Q: The target is a DUF7673 domain-containing protein, and the binder is a nanobody.

Target sequence: MIPGTSATTPPQRRPVILHVSFDEAGAAIGRLLAIAMPPTRAAETGASWKVADFLLAWWNGDECGHFPIIHLCNVDAVIAEDMLTIMAYLAQESTTYADAWGYRDAMGDLWVRYRGDPAEAV

Starting design: EVQLVESGGGVVQPGRSLRLSCAASGFTLSRYSMHWVRQAPGKGLEWIGNIKTTGSTNYNPSLKSLVTISRDDSTNTLYLQMNSLRAEDTAIYYCAREGFPDPNPDETTFSSWGKGTLVTVSS

Predicted structure:
Amino acid sequence: MIPGTSATTPPQRRPVILHVSFDEAGAAIGRLLAIAMPPTRAAETGASWKVADFLLAWWNGDECGHFPIIHLCNVDAVIAEDMLTIMAYLAQESTTYADAWGYRDAMGDLWVRYRGDPAEAV
Amino acid sequence: EVQLVESGGGVVQPGRSLRLSCAASGFTLSRYSMHWVRQAPGKGLEWIGNIKTTGSTNYNPSLKSLVTISRDDSTNTLYLQMNSLRAEDTAIYYCAREGFPDPNPDETTFSSWGKGTLVTVSS
């Protein structure tokens, strides 16, 4: 006899992906963009760079770089929660990018700031 | 200042090969997807192909067997190798730097263009 289960119910995988609405995902993206794009370059932190890596890896990992998963351990919990919120939304949906929320221009600005060639920057 | 300068054009006989160069200055070539585009007399722009930051290349299917795009990061130079040239390959050839790399290829934009180099395929 197997304790803790009924005879007719097999063990089930616990779902870990919570429903995230379009608006919740958009808000999480907006908060992360604010962290990556503070008003001045001097206000950028290690979290700013890790958030930029996350957003750009989602946008175009082949051309805009990658995000090491271990960096979830190296940002504040509220930042990691926003990253997980976006990933949970993506796990529920077909291919979706930040432009679905109107963030294409913001992503372009992010790319210029974190991937632009220092030799041509003003 | 960002500059792209094409060279290597000129008059060439049909059936010959030609290698065009695009010297880049004011930026690091390998940080950007780079493109070759041509314009035949009286015609619109025709995309030839690109080389992405990863080094992977894509070509216009109608030209794929005739062209090869490469770059030399040590000299900051982009190349276009053209083989088996025909009269219809007569055109001004431009290199162009891609802007912000959108994952949708229909959204590709170009941030800089060269002045062009003329290739004339003639007996």

How does this design sit on the target?

A: Numbering each chain sequentially, the binder's CDR3 loop lays Phe100, Pro101 and Pro103 across a largely helical surface around target Trp59 and Trp111. Binder Ser33, Lys52 and Thr53 gather at target Glu63, while CDR1 and binder Arg97 meet the acidic stretch bearing target Asp117 and Glu120. None of these binders has been made or tested, so structures and binding effects alike are predictions. Each variant is compared with the template, the best design so far.

Q: Binder Phe100 rests against target Trp59, Arg104, Met107, Gly108 and Trp111. Binder Asp102 touches that same Trp59 and forms a salt bridge with Arg104. Is Phe100→Met with Asp102→Leu affinity-enhancing, affinity-reducing or affinity-neutral?

A: Affinity-reducing, by prediction. Met100 keeps its target neighbours except Arg104. Leu102 touches that arginine without a salt bridge, and its backbone bonds to target Asn60, which loses its bond to binder Pro101. A flexible methionine may fill the site less well than a ring, though either substitution could be responsible.

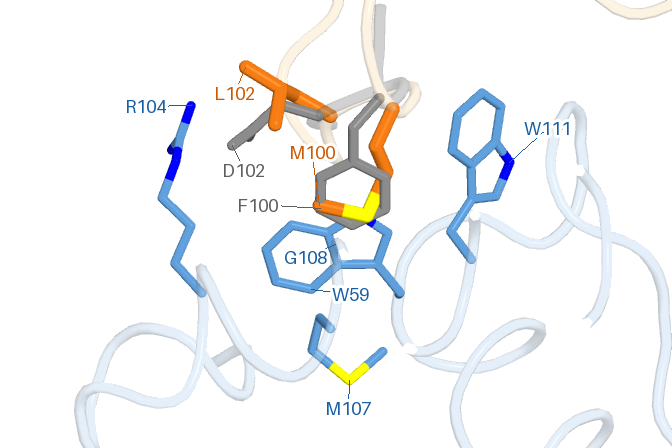
Phe100→Met and Asp102→Leu, old side chains gray and new orange, with target Trp59, Arg104 and Trp111 in blue. Throughout, dashed lines are the polar contacts of just the one model drawn; some don't hold up in repeat predictions, and the text doesn't count them.

Q: Binder Tyr32 contacts target Trp111 and Asp117 and hydrogen-bonds to Glu120; binder Pro103 lies against target Trp59 and Tyr97. True or false: Tyr32→Met with Pro103→Met would cost binding.

A: True, the predicted loss is large. The binder has no reliable placement, so new contacts cannot be read. Trading two rings for flexible chains may loosen both patches.

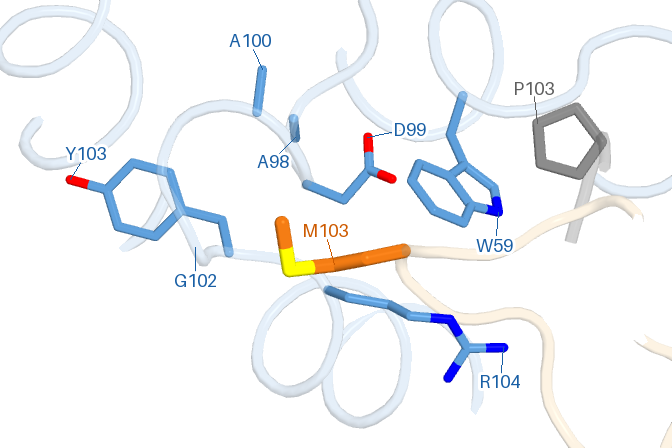
Pro103→Met, overlaid on the template's pose, near target Trp59, Asp99 and Arg104.

Q: Binder Ser33 hydrogen-bonds to target Glu63. Binder Pro101 nestles against target Glu63, Cys64 and Trp111, its backbone bonding to Trp59 and Asn60. Would Ser33→Arg with Pro101→Asn bind more weakly or more strongly?

A: Far more weakly, the predictions suggest, with no dependable bound structure. Arginine could complement the glutamate but may be too long here, and asparagine lacks proline's backbone constraint.

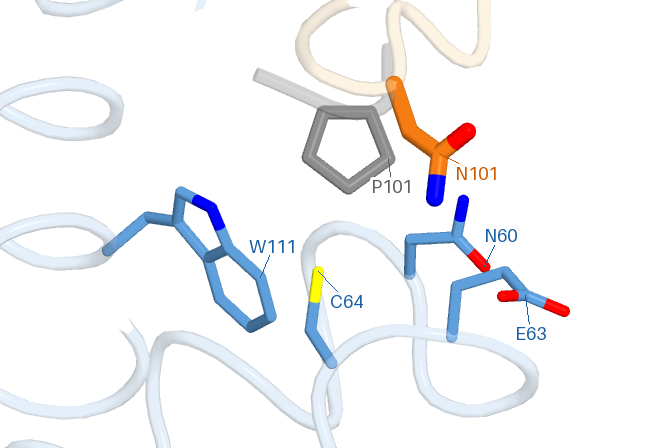
Pro101→Asn among target Asn60, Glu63, Cys64 and Trp111.

Q: Tyr32→Phe removes the hydroxyl that bonds to target Glu120, and Pro103→Gly removes the ring beside target Trp59 and Tyr97. Can this variant out-bind the template?

A: No, it is predicted to fall far short, and its position is uncertain. The missing hydroxyl, a floppier CDR3 or both could explain that.

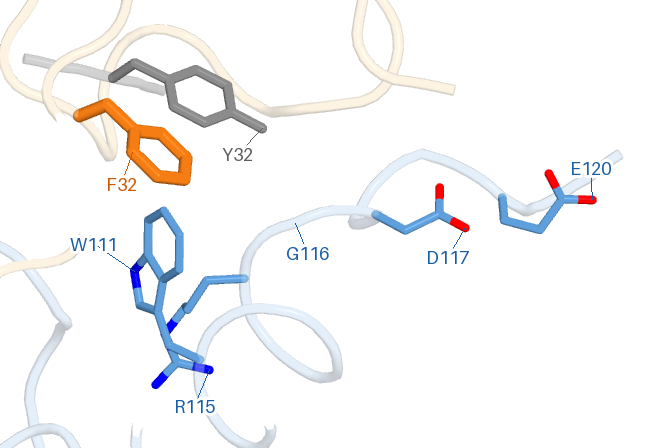
Tyr32→Phe beside target Trp111, Asp117 and Glu120.

Q: Phe100→Tyr and Asp102→Glu extend two side chains that touch target Trp59 and Arg104. Is the effect on affinity enhancing, neutral or detrimental?

A: Strongly detrimental, as modelled, with no trustworthy contacts. Both substitutions are chemically conservative, so this patch may be sensitive to an added hydroxyl or a little extra length.

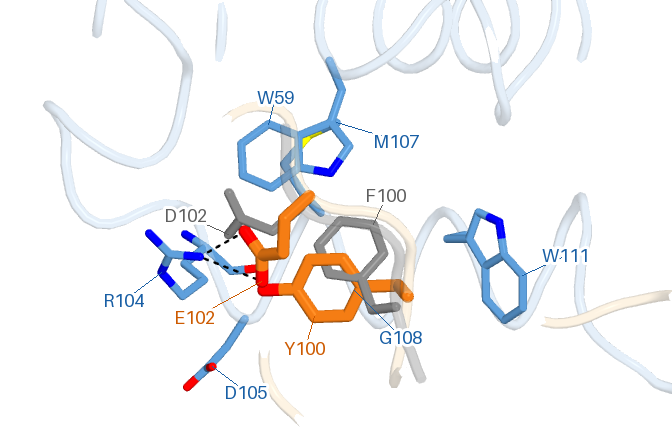
Phe100→Tyr and Asp102→Glu with target Trp59, Arg104 and Trp111.

Q: How would you categorise Phe100→Thr with Pro103→Leu? Both original rings lean on target Trp59, the phenylalanine also reaching Trp111 and the proline Tyr97.

A: As sharply reducing predicted affinity. No convincing complex emerges. Threonine is probably too small and polar to span the tryptophans, and leucine cannot hold a turn as proline does.

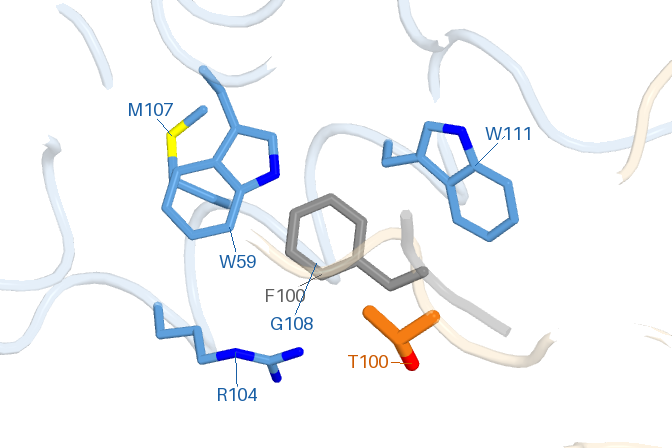
Phe100→Thr, superimposed on the template's pose, with target Trp59, Gly108 and Trp111.

Q: Binder Arg97 forms a salt bridge with target Glu120, and binder Phe100 sits over target Gly108. True or false: Arg97→Val with Phe100→Tyr would sacrifice binding.

A: True, a great deal is expected to go, and the pose is unresolved. Valine cannot pair with an acid. Tyr100 has now appeared in two poor variants, although never alone.

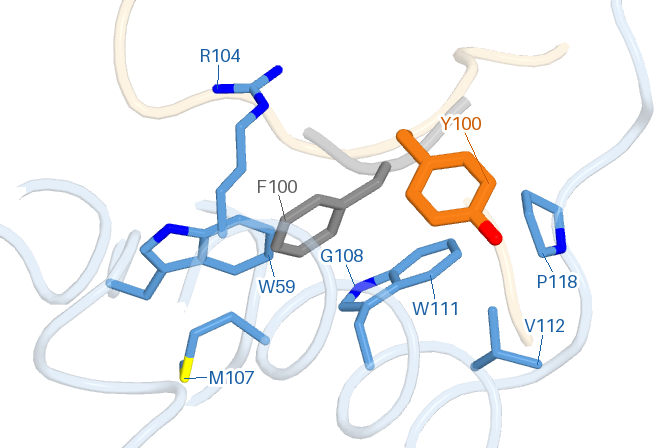
Phe100→Tyr near target Trp59, Met107, Gly108 and Trp111.

Q: Arg97→Lys alters the partner of target Glu120, and Pro101→Phe the residue against target Glu63, Cys64 and Trp111. Weaker or stronger?

A: Much weaker, by prediction, without a credible binding arrangement. Lysine keeps the charge but changes reach and hydrogen-bond geometry, while phenylalanine may overcrowd the proline's niche.

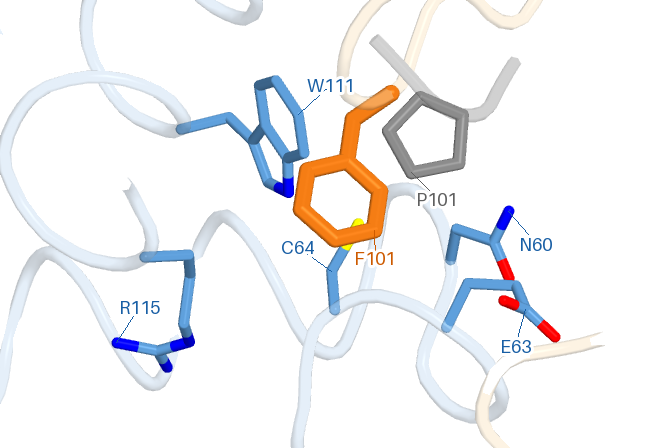
Pro101→Phe, laid onto the template's pose, near target Glu63, Cys64 and Trp111.

Q: Binder Arg31 bonds to the backbone of target Gly116 and touches Asp117. In CDR2, Thr53 contacts and hydrogen-bonds to target Glu63. Can Arg31→Asn with Thr53→Tyr beat the template?

A: No, its computed binding is far poorer, and its contacts are unclear. Asparagine may not reach the target backbone, and tyrosine probably puts its hydroxyl too far out to replace threonine's.

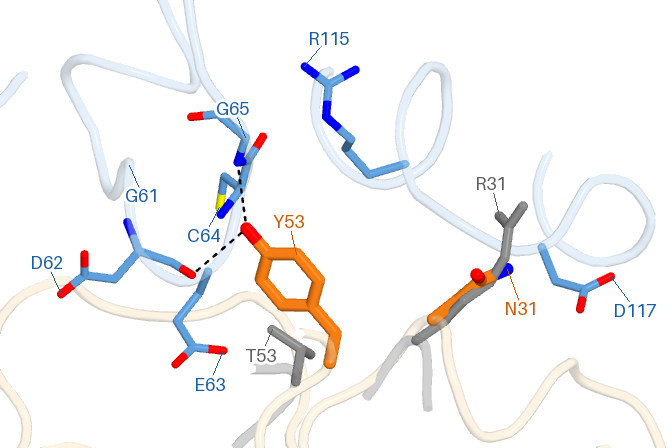
Thr53→Tyr and Arg31→Asn with target Glu63, Arg115 and Asp117.

Q: Phe100→Leu and Pro101→Tyr replace neighbours that both lie against target Trp111. How would you classify the effect?

A: As very detrimental to predicted affinity, with no settled pose. Leucine is hydrophobic but lacks a flat face, and tyrosine may distort the turn, so shape probably matters here.

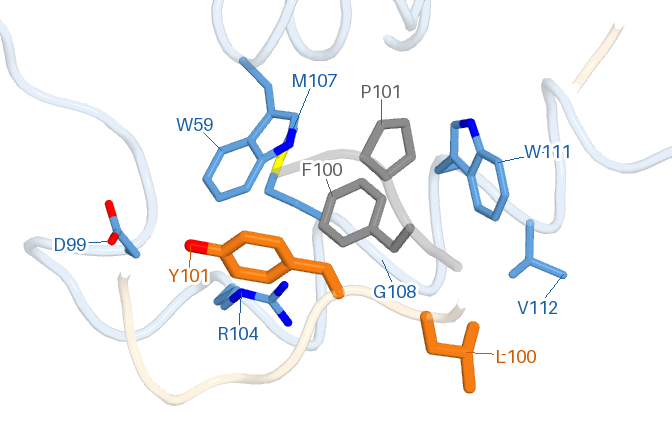
Phe100→Leu and Pro101→Tyr, overlaid on the template's pose, with target Trp59, Arg104 and Trp111.

Q: Binder Arg31 lies by target Gly116 and Asp117, and binder Phe100 spans the target's two tryptophans. Does Arg31→Glu with Phe100→Ile enhance affinity, reduce it or leave it alone?

A: It greatly reduces modelled affinity, and the binder cannot be placed reliably. Glutamate may be repelled by target Asp117, while branched isoleucine may fit the aromatic site poorly.

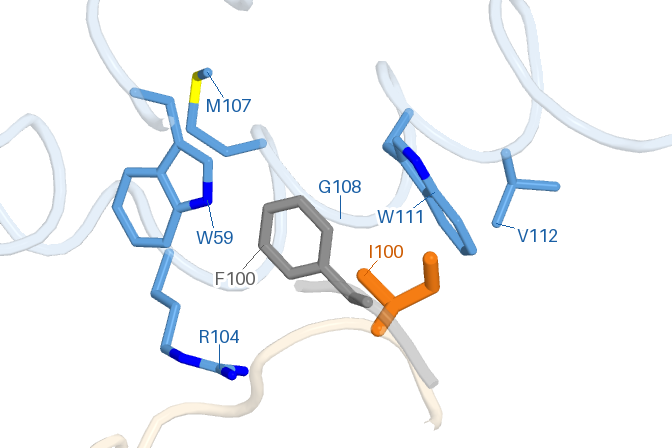
Phe100→Ile, superimposed on the template's pose, near target Trp59, Gly108 and Trp111.

Q: In CDR3, Gly99 only grazes target Trp111, and Thr108 has no lasting target contact. True or false: Gly99→Lys with Thr108→Ile would cost binding.

A: False; it is predicted to gain binding, and it becomes the template. Lys99 only brushes target Trp111, as Ile108 does target Arg104. Elsewhere, binder Pro103 gains contact with target Asn60, and binder Asn104 meets target Tyr97 and hydrogen-bonds to target Asp99. Some contacts go, including binder Ser33's bond to target Glu63. The pair may act indirectly, by reshaping the loop.

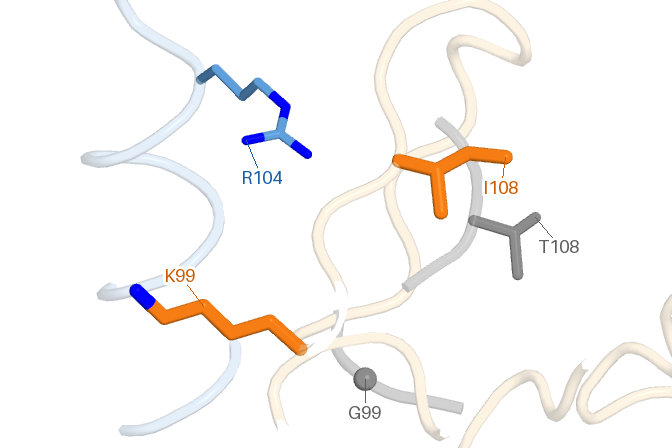
Gly99→Lys and Thr108→Ile with target Arg104.

Q: In this template, binder Tyr32 still meets target Trp111 and Glu120, and binder Asp102 still pairs with target Arg104. Would Tyr32→Val with Asp102→Arg be weaker or stronger?

A: Far weaker is the prediction, with no clear docking position. Valine loses both ring and hydroxyl, and the new arginine probably faces a like charge.

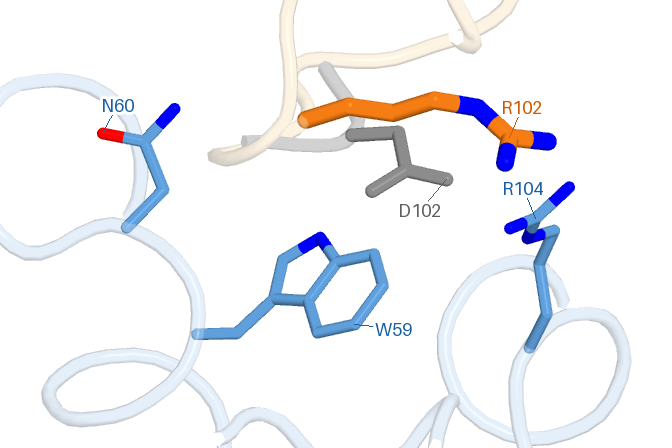
Asp102→Arg near target Trp59, Asn60 and Arg104.

Q: Binder Pro101 engages target Asn60, Glu63, Cys64 and Trp111, and binder Pro103 touches target Trp59, Asn60 and Tyr97. Can Pro101→Tyr with Pro103→Tyr out-bind the template?

A: No, it is computed to trail far behind, and its interface is uncertain. The compact prolines probably set a loop shape that bulky tyrosines cannot keep.

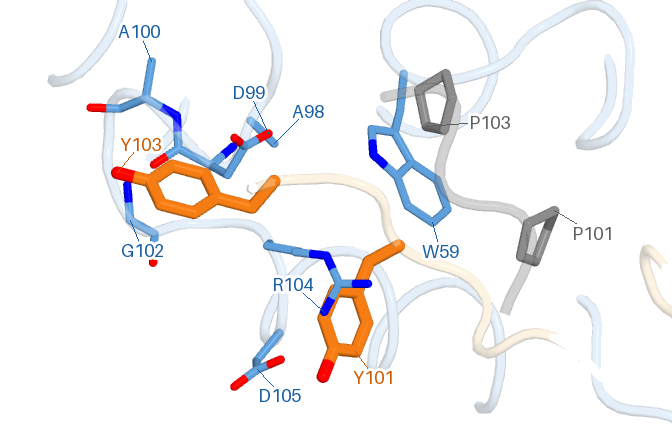
Pro101→Tyr and Pro103→Tyr, laid onto the template's pose, with target Trp59, Asp99 and Arg104.

Q: Binder Ser33 now just skims target Glu63, as binder Ile108 does target Arg104. Is Ser33→Asp with Ile108→Ala enhancing, neutral or detrimental?

A: About neutral for predicted affinity, so the template stays. Asp33 puts a like charge near target Glu63, but binder Lys52 gains a salt bridge to that glutamate, which may compensate. Ala108 remains peripheral, and binder Glu107 loses its backbone hydrogen bond with target Arg104.

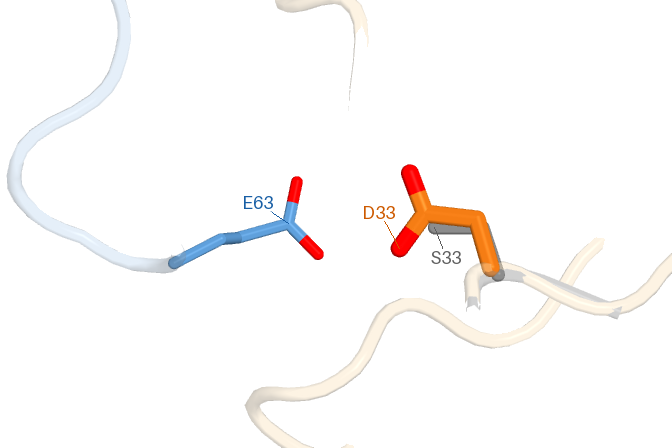
Ser33→Asp beside target Glu63.

Q: Binder Asp102 contacts target Trp59 and Arg104, while binder Asn104 touches target Tyr97 and bonds to Asp99. Which category fits Asp102→Gly with Asn104→Gly?

A: Strongly affinity-reducing, as predicted. Gly102 makes only glancing contacts and Gly104 no steady ones. Binder Pro103, Pro105 and Thr109 also let go of target Asn60, Tyr97 and Arg104 respectively, suggesting that two glycines slacken the whole loop.

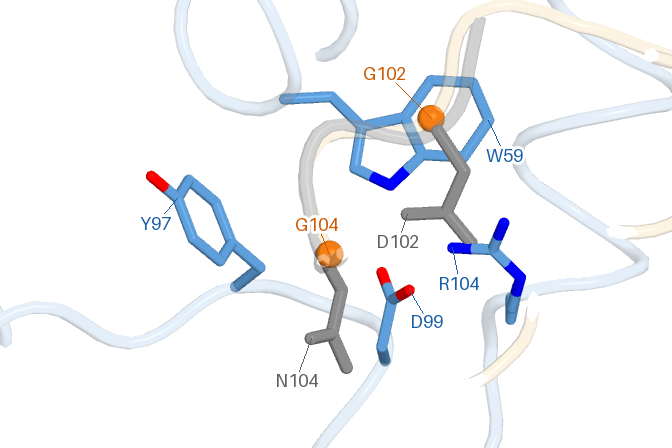
Asp102→Gly and Asn104→Gly with target Trp59, Tyr97, Asp99 and Arg104.

Q: Ser33→Gly removes a side chain lightly touching target Glu63, and Arg97→Trp replaces the salt-bridge partner of target Glu120. True or false: binding would suffer.

A: True, heavily so in the predictions. Gly33 has no stable contact and Trp97 hardly reaches the glutamate. Binder Tyr32 and Pro101 gain contacts with target Asp117 and Trp59 respectively, but the lost salt bridge probably outweighs them.

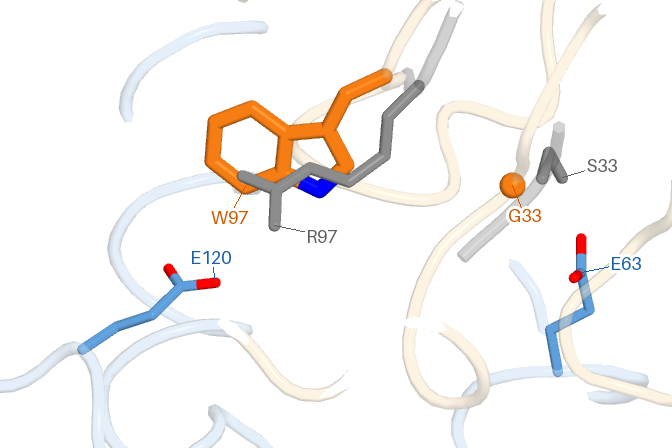
Arg97→Trp and Ser33→Gly with target Glu63 and Glu120.

Q: Binder Asp102 touches target Trp59 and pairs with Arg104. Binder Glu107 rests on that arginine, with a backbone hydrogen bond, and lies near the like charge of target Asp99. Can Asp102→Thr with Glu107→Ser out-bind the template?

A: Yes, it is predicted to, and both substitutions are kept. Thr102 gives up the salt bridge and only brushes target Trp59 and Asn60. Ser107 keeps the backbone bond and hydrogen-bonds to target Asp99, against which binder Asn104 now also rests. Replacing repulsion with a hydrogen bond plausibly explains the gain, though neither substitution is seen alone.

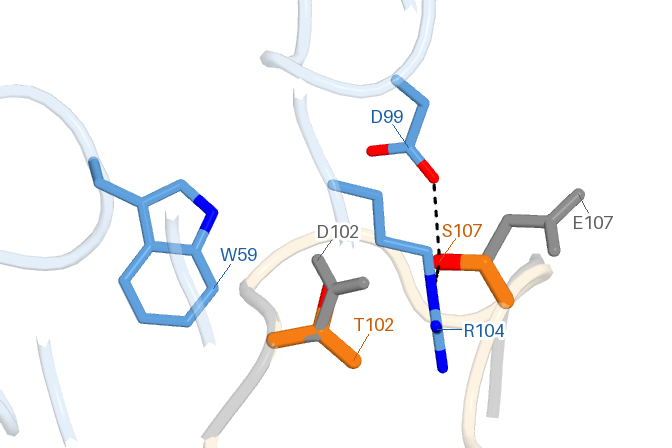
Glu107→Ser and Asp102→Thr with target Trp59, Asp99 and Arg104.

Q: Which design is best overall?

A: The one carrying Gly99→Lys, Asp102→Thr, Glu107→Ser and Thr108→Ile. Its predicted binding is far better than the starting design's, and its interface is modelled with confidence.

Final design: EVQLVESGGGVVQPGRSLRLSCAASGFTLSRYSMHWVRQAPGKGLEWIGNIKTTGSTNYNPSLKSLVTISRDDSTNTLYLQMNSLRAEDTAIYYCAREKFPTPNPDSITFSSWGKGTLVTVSS

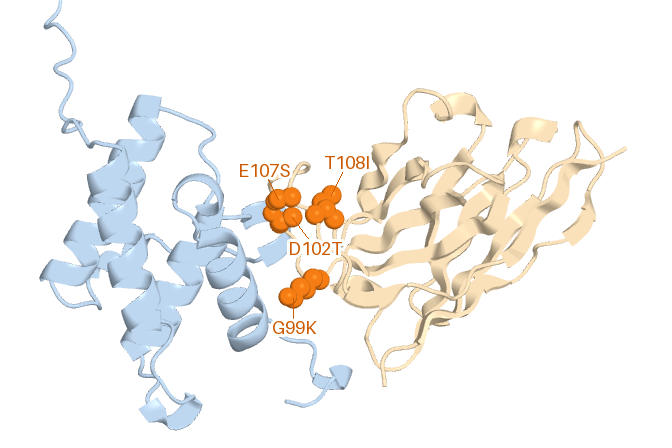
The whole final complex, target pale blue and binder pale orange, with side chains that differ from the start as orange spheres.

Q: What does this target want from a binder?

A: The predictions favor a closely fitted CDR3 core: a plain aromatic ring at binder Phe100 and compact prolines at 101 and 103, covering the surface around target Trp59 and Trp111. Around it, they favor hydrogen-bond donors and positive charge facing the target's acids. Binder Tyr32 and Arg97 serve target Glu120, binder Thr28 and Arg31 the region of target Asp117, and binder Ser33, Lys52 and Thr53 target Glu63. Uncharged polar side chains, binder Asn104 and Ser107, suit target Asp99.

The room for predicted improvement lies beside that core, at binder positions 99, 102, 107 and 108, and the salt bridge to target Arg104 is dispensable, at least alongside Ser107. The predictions discourage replacing the core rings, Tyr32 or Arg97, or putting glycines into the loop's tip. Because every variant pairs two substitutions, these preferences for single positions remain inferences.